Designing a small binder for a Spirochaetota hydrolase

This site asks one small protein to satisfy several kinds of chemistry at once. Aromatic and methionine side chains lie near a glycine-rich loop and among charges of both signs, so a binder must cover greasy surface while accommodating polar groups. The target is a dienelactone hydrolase domain-containing protein from Spirochaetota, possibly just one domain of it. All structures here are computed, and every verdict on binding comes from a prediction of the interface, not a measurement.

Target sequence: MEPGRTYVTYPGPGGVTLQGYLALPPGSGAHPAVLMIHEWWGLNRDITLLADALAKEGYLVLAPDGFRGSVATTPEQAMKQVTGTPREQIAADLDAALEFLRSHPLADPARVATVGFCFGGTQSMFQSTRQANLAATVIFYGGGPIQEASGLGSMGRSGPVLGIYGEQDSSIPVAQVRAFENALKSRGISSTITLYPGVGHAFVKSNTYRNGAAAEQAWRQMVAFLAGALKG

Starting binder, 75 residues: MRRRRIRRVFEEERGGGKYRYIVRFYEEGDDEPVETLDFVFPDTPPAFRNEEDRRYFMIMLRQFMAEREEELRRR

Substitutions always refer to the binder. Each mutant is made from, and compared with, the best design so far.

Q: Binder helix residue Glu52 forms a salt bridge with target Arg87, while Gln63 lies against target Cys118, Gly143 and His201 and hydrogen-bonds to the Tyr141 backbone. What does Glu52Tyr/Gln63Arg do?

A: Predicted affinity falls sharply, and the mutant cannot be placed reliably on the target. Losing the salt bridge could be responsible, as could forcing a long, charged arginine into the recess at 63. The pair cannot be separated.

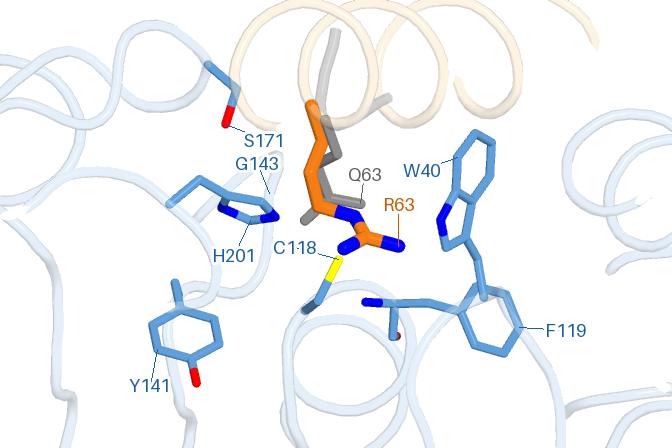
Gln63Arg, laid onto the earlier design's pose near Cys118, Tyr141, Gly143 and His201, with the old side chain gray, the new one orange and target residues blue. The close-ups each come from a single predicted structure, whose polar contacts are dashed; the text counts only contacts that most of the models share.

Q: Phe41, on the binder's third strand, rests against target Thr83. How does Phe41Val fare?

A: It is a better predicted binder and becomes the best design so far. Valine still touches Thr83, so the contacts do not explain the gain. Its branched shape suits strands and may fit more easily than a ring.

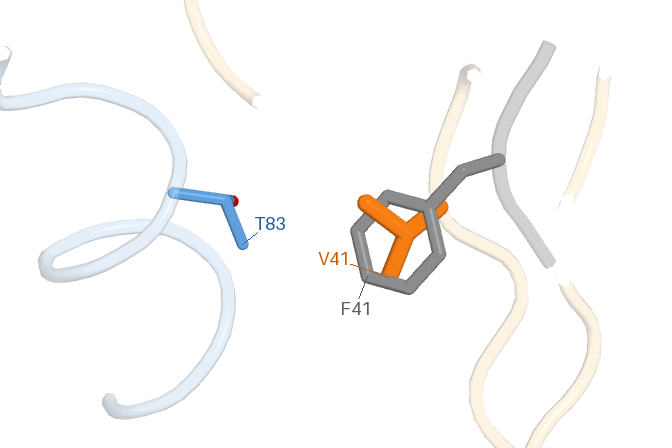
Phe41Val beside target Thr83.

Q: Met60 reaches from the binder helix to target Val82, Phe119 and Thr122. What happens with Met60Ser?

A: Predicted affinity barely moves, and methionine stays. Serine touches target Trp40 instead, and binder Pro46 loses contact with target Gly84. It is unclear why giving up this hydrophobic packing costs so little.

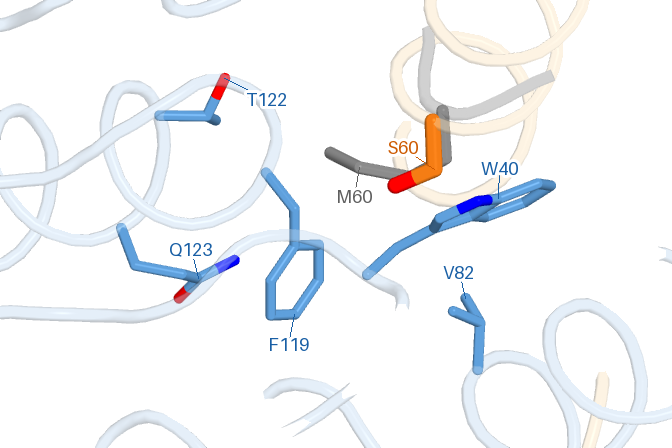
Met60Ser among target Trp40, Val82, Phe119 and Thr122.

Q: Arg62, also on the helix, only grazes target Ser171. What about Arg62Tyr?

A: Predicted affinity is essentially unchanged, so arginine is retained. The ring settles against Ser171, but a small polar residue probably offers it little greasy surface to bury.

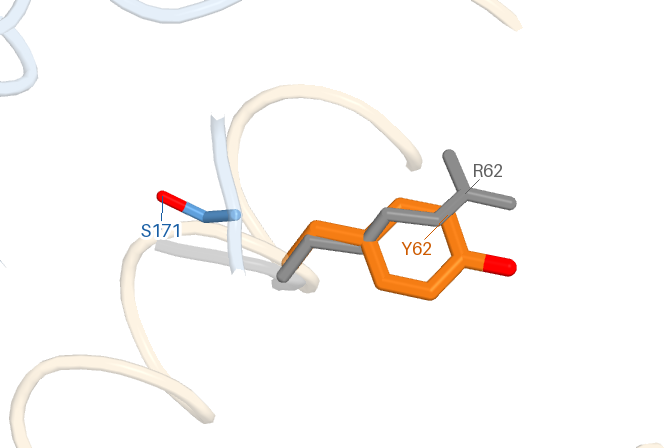
Arg62Tyr next to target Ser171.

Q: Binder helix residue Ile59 lies over target Gly143 and Gly144. What follows from Ile59Phe?

A: This is a far poorer predicted binder, and it is dropped. Phenylalanine meets the same glycines. Because glycines have no side chains, the helix can approach the target backbone closely here, and a rigid ring may hinder that.

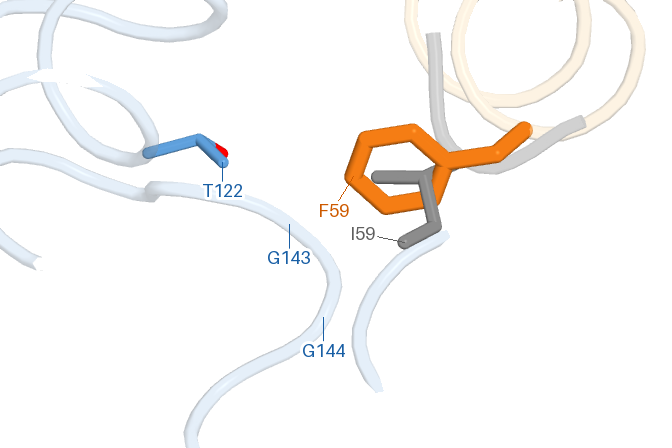
Ile59Phe near target Thr122, Gly143 and Gly144.

Q: Arg8, on the binder's first strand, hydrogen-bonds to target Ser170. What is the effect of Arg8Tyr?

A: Predicted affinity holds about level, and Arg8 remains. Tyrosine only brushes Ser170, suggesting that the hydrogen bond contributes little.

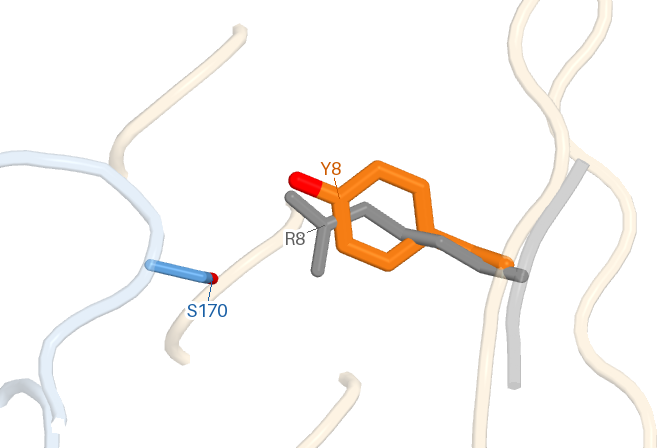
Arg8Tyr beside target Ser170.

Q: Arg8 has that bond to Ser170, and binder helix residue Asp53 forms a salt bridge with target Arg87. How does Arg8Ile/Asp53Tyr compare?

A: Predicted affinity is much lower, and neither substitution is kept. Ile8 makes no lasting contact, while Tyr53 lies against target Arg87 and Glu88 and hydrogen-bonds to the latter. In the binder loop, Pro46 leaves target Gly84, and Ala47 loses its backbone hydrogen bond with target Thr83. Since position 8 tolerated tyrosine, the lost salt bridge and disturbed loop are likelier causes, though Asp53Tyr is not tested alone.

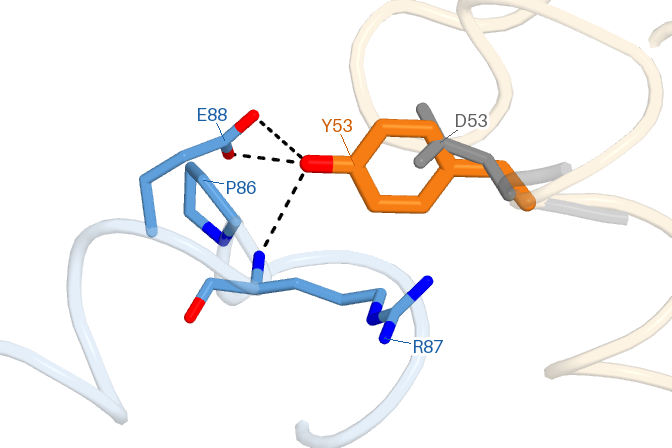
Asp53Tyr near target Pro86, Arg87 and Glu88.

Q: Asn50, in that binder loop, makes only glancing contact with target Arg87. What does Asn50Phe bring?

A: Predicted affinity falls, so asparagine stays. The ring finds no stable partner, and binder Glu52 loses its packing and salt bridge with Arg87. Asparagine may help shape the turn that positions Glu52.

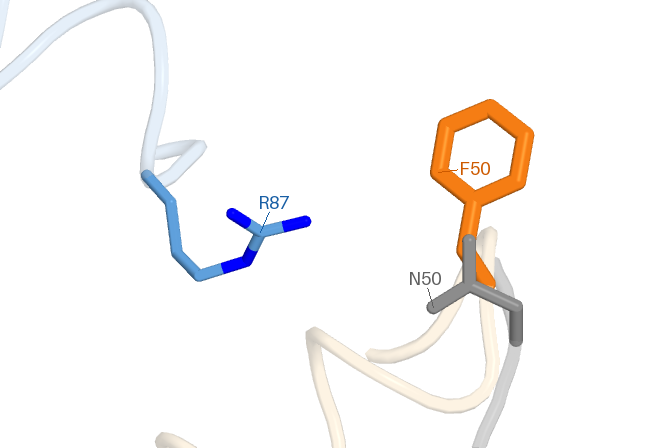
Asn50Phe near target Arg87.

Q: Strand residue Val41 touches target Thr83. How does Val41Gln do?

A: It is a poorer predicted binder and is set aside. Glutamine does not hold the contact. Binder Phe39 also parts from target Pro75, and the loop contacts of Pro46 and Ala47 disappear. A nonpolar side chain at 41 may help seat both strand and loop.

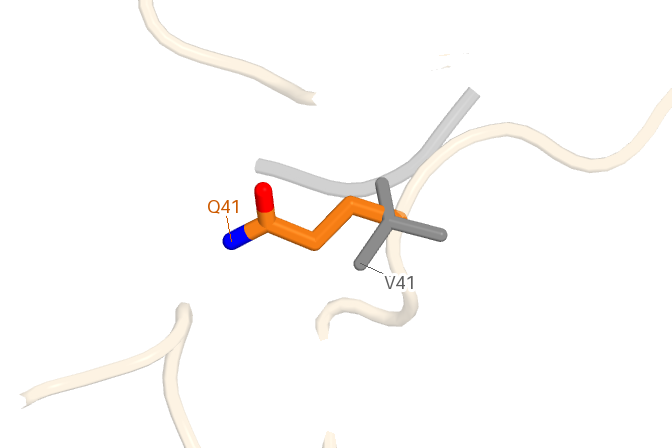
Val41Gln, with the old binder laid onto the new pose and no target residue near enough to draw.

Q: Binder helix residue Glu67 touches target Ala202 and pairs with Lys205, but also sits near the negative Glu39. What comes of Glu67Met?

A: Predicted affinity is lower, and glutamate is retained. Methionine lies against target Trp41, His201 and Ala202, while the Pro46 and Ala47 contacts are again lost. New packing and relief from repulsion apparently do not repay the missing salt bridge and loop contacts.

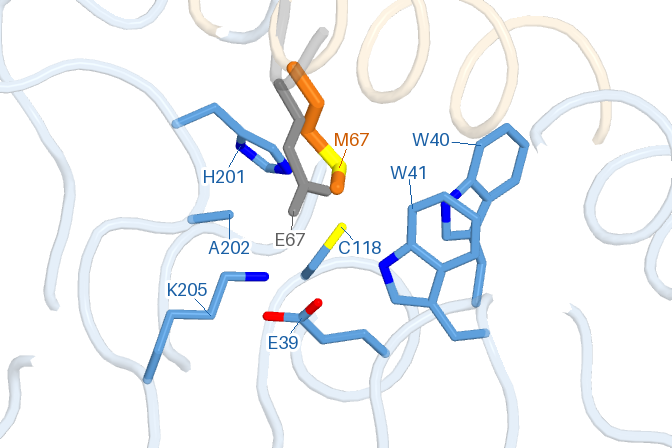
Glu67Met among target Glu39, Trp41, His201, Ala202 and Lys205.

Q: With Val41 against target Thr83 and Glu67 between target Glu39 and Lys205, what does Val41Asn/Glu67Arg give?

A: Predicted affinity falls, and the pair is discarded. Arg67 bridges to Glu39 and touches target Trp41 and Pro75, but now faces a like charge in Lys205. Asn41 loses Thr83, and Ala47's backbone bond is among the other losses. Both positions have already proved sensitive, so either could be responsible.

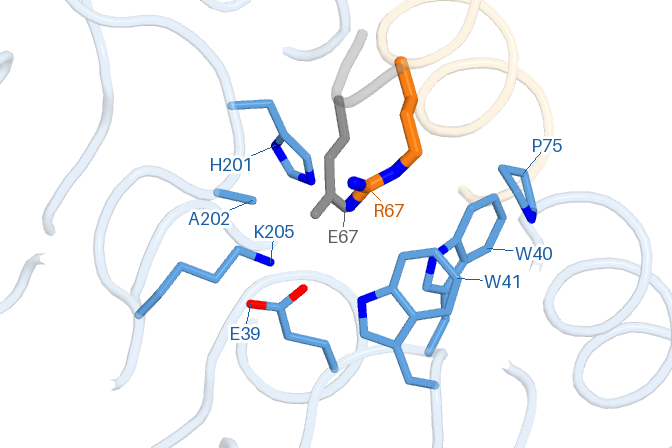
Glu67Arg among target Glu39, Trp41, Pro75 and Lys205.

Q: Pro45, in the binder loop, has no consistent contact with the target. What happens with Pro45Ala?

A: Predicted affinity rises, and this mutant, which also carries Val41, becomes the best design so far. Alanine rests on target Thr83, and binder Arg49 no longer sits close to the similarly charged target Arg87. Removing proline's backbone constraint may let the loop settle more comfortably.

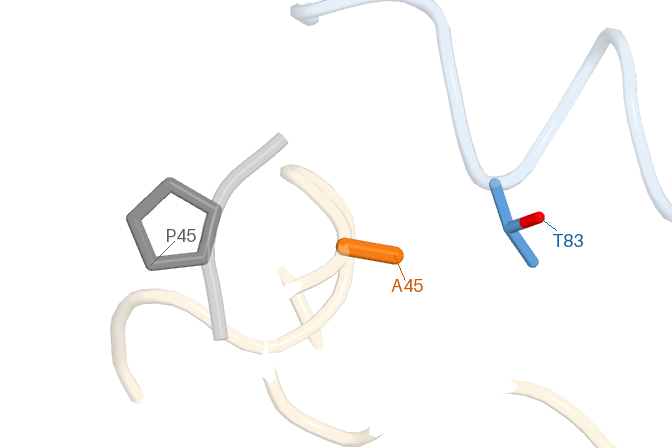
Pro45Ala beside target Thr83.

Q: Binder helix residue Glu69 scarcely reaches target Ser170. How does Glu69Gln turn out?

A: Predicted affinity is much the same, so Glu69 stays. Glutamine is equally distant, and contacts gained elsewhere, such as binder Glu70 against target Gly200, bring no clear benefit. Charge seems to matter little at this peripheral position.

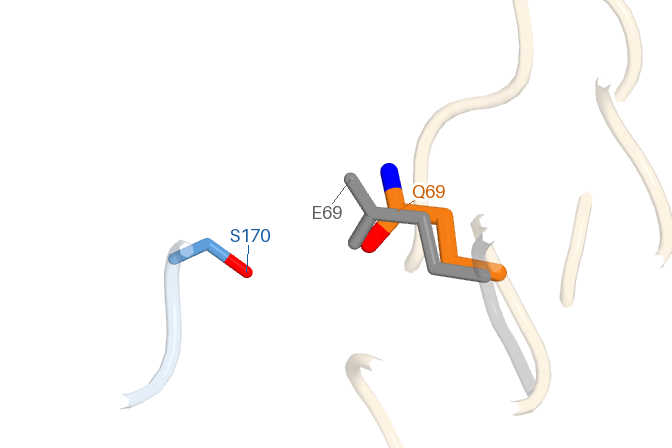
Glu69Gln near target Ser170.

Q: Gln63 lies against target Cys118, Gly143 and His201, and in the best design so far it hydrogen-bonds to the Gly143 backbone. What does Gln63Tyr do?

A: Predicted affinity falls steeply, and tyrosine is not kept. It preserves those contacts, adds target Phe119 and Gly142, and hydrogen-bonds to Thr122. The contacts alone do not explain the fall, but a stiff, bulky ring may strain the fit in this recess.

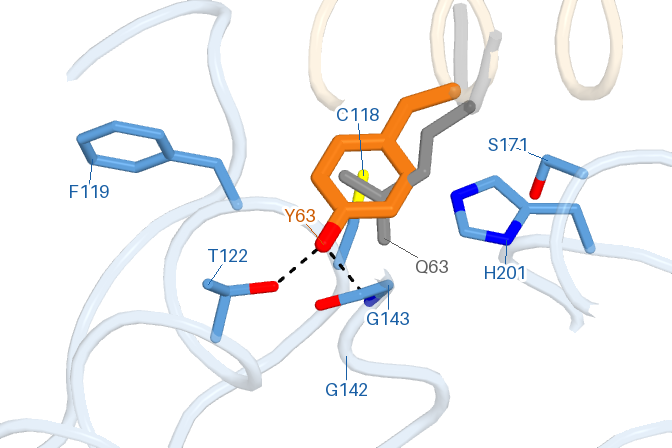
Gln63Tyr among target Cys118, Phe119, Thr122, Gly142, Gly143 and His201.

Q: Ile59 covers target Gly143 and Gly144, and Gln63 occupies the neighbouring recess with its backbone hydrogen bond. What is the result of Ile59Thr/Gln63Met?

A: Predicted affinity is higher, and both substitutions are kept. The smaller Thr59 touches only Gly143. Met63 gives up the hydrogen bond and nestles against target Cys118, Gly142, Gly143 and His201. Less bulk over the glycines and a flexible, nonpolar chain in the recess could both help, but neither is tested alone.

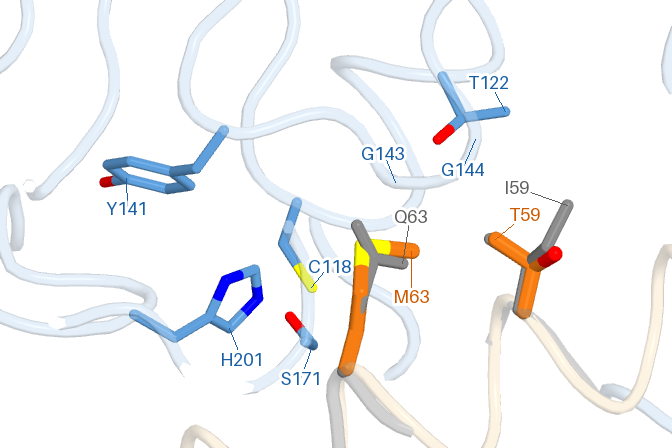
Ile59Thr/Gln63Met near target Cys118, Gly143, Gly144 and His201.

The best design overall carries Phe41Val/Pro45Ala/Ile59Thr/Gln63Met. Its predicted affinity is far higher than that of the start, and its interface is modelled with confidence.

Final binder: MRRRRIRRVFEEERGGGKYRYIVRFYEEGDDEPVETLDFVVPDTAPAFRNEEDRRYFMTMLRMFMAEREEELRRR

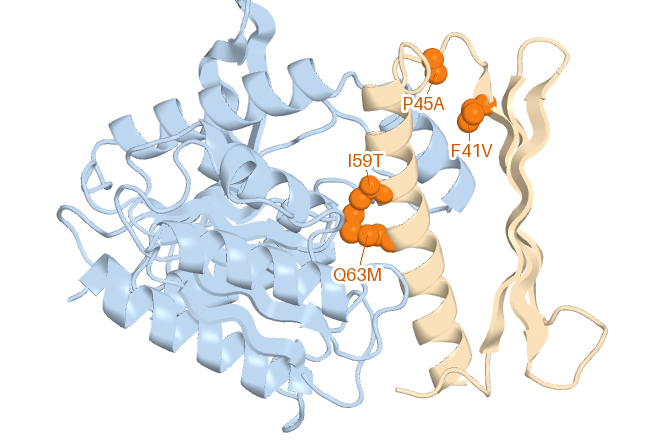
The whole final complex, with the target pale blue, the binder pale orange and side chains that differ from the start as orange spheres.

For this target, the predictions favor a helix with a modest side chain at 59, over the glycines, and a slender, uncharged one at 63, beside Cys118 and His201. Aromatic rings are best avoided at both. Binder Phe39, Tyr56, Phe57 and Phe64 supply aromatic packing across target Trp40, Pro75, Met79 and Phe126, although none of these binder positions is varied.

The predictions also favor keeping acids at binder 52 and 53 for target Arg87, and at 67 for Lys205, with the clearest evidence at 67. Near target Thr83, they prefer a small nonpolar residue at 41, alanine at 45 and an intact backbone bond from Ala47. Polar amides at 41 and a ring at 50 are disfavored, while the single substitutions tried at 8, 60, 62 and 69 make little predicted difference.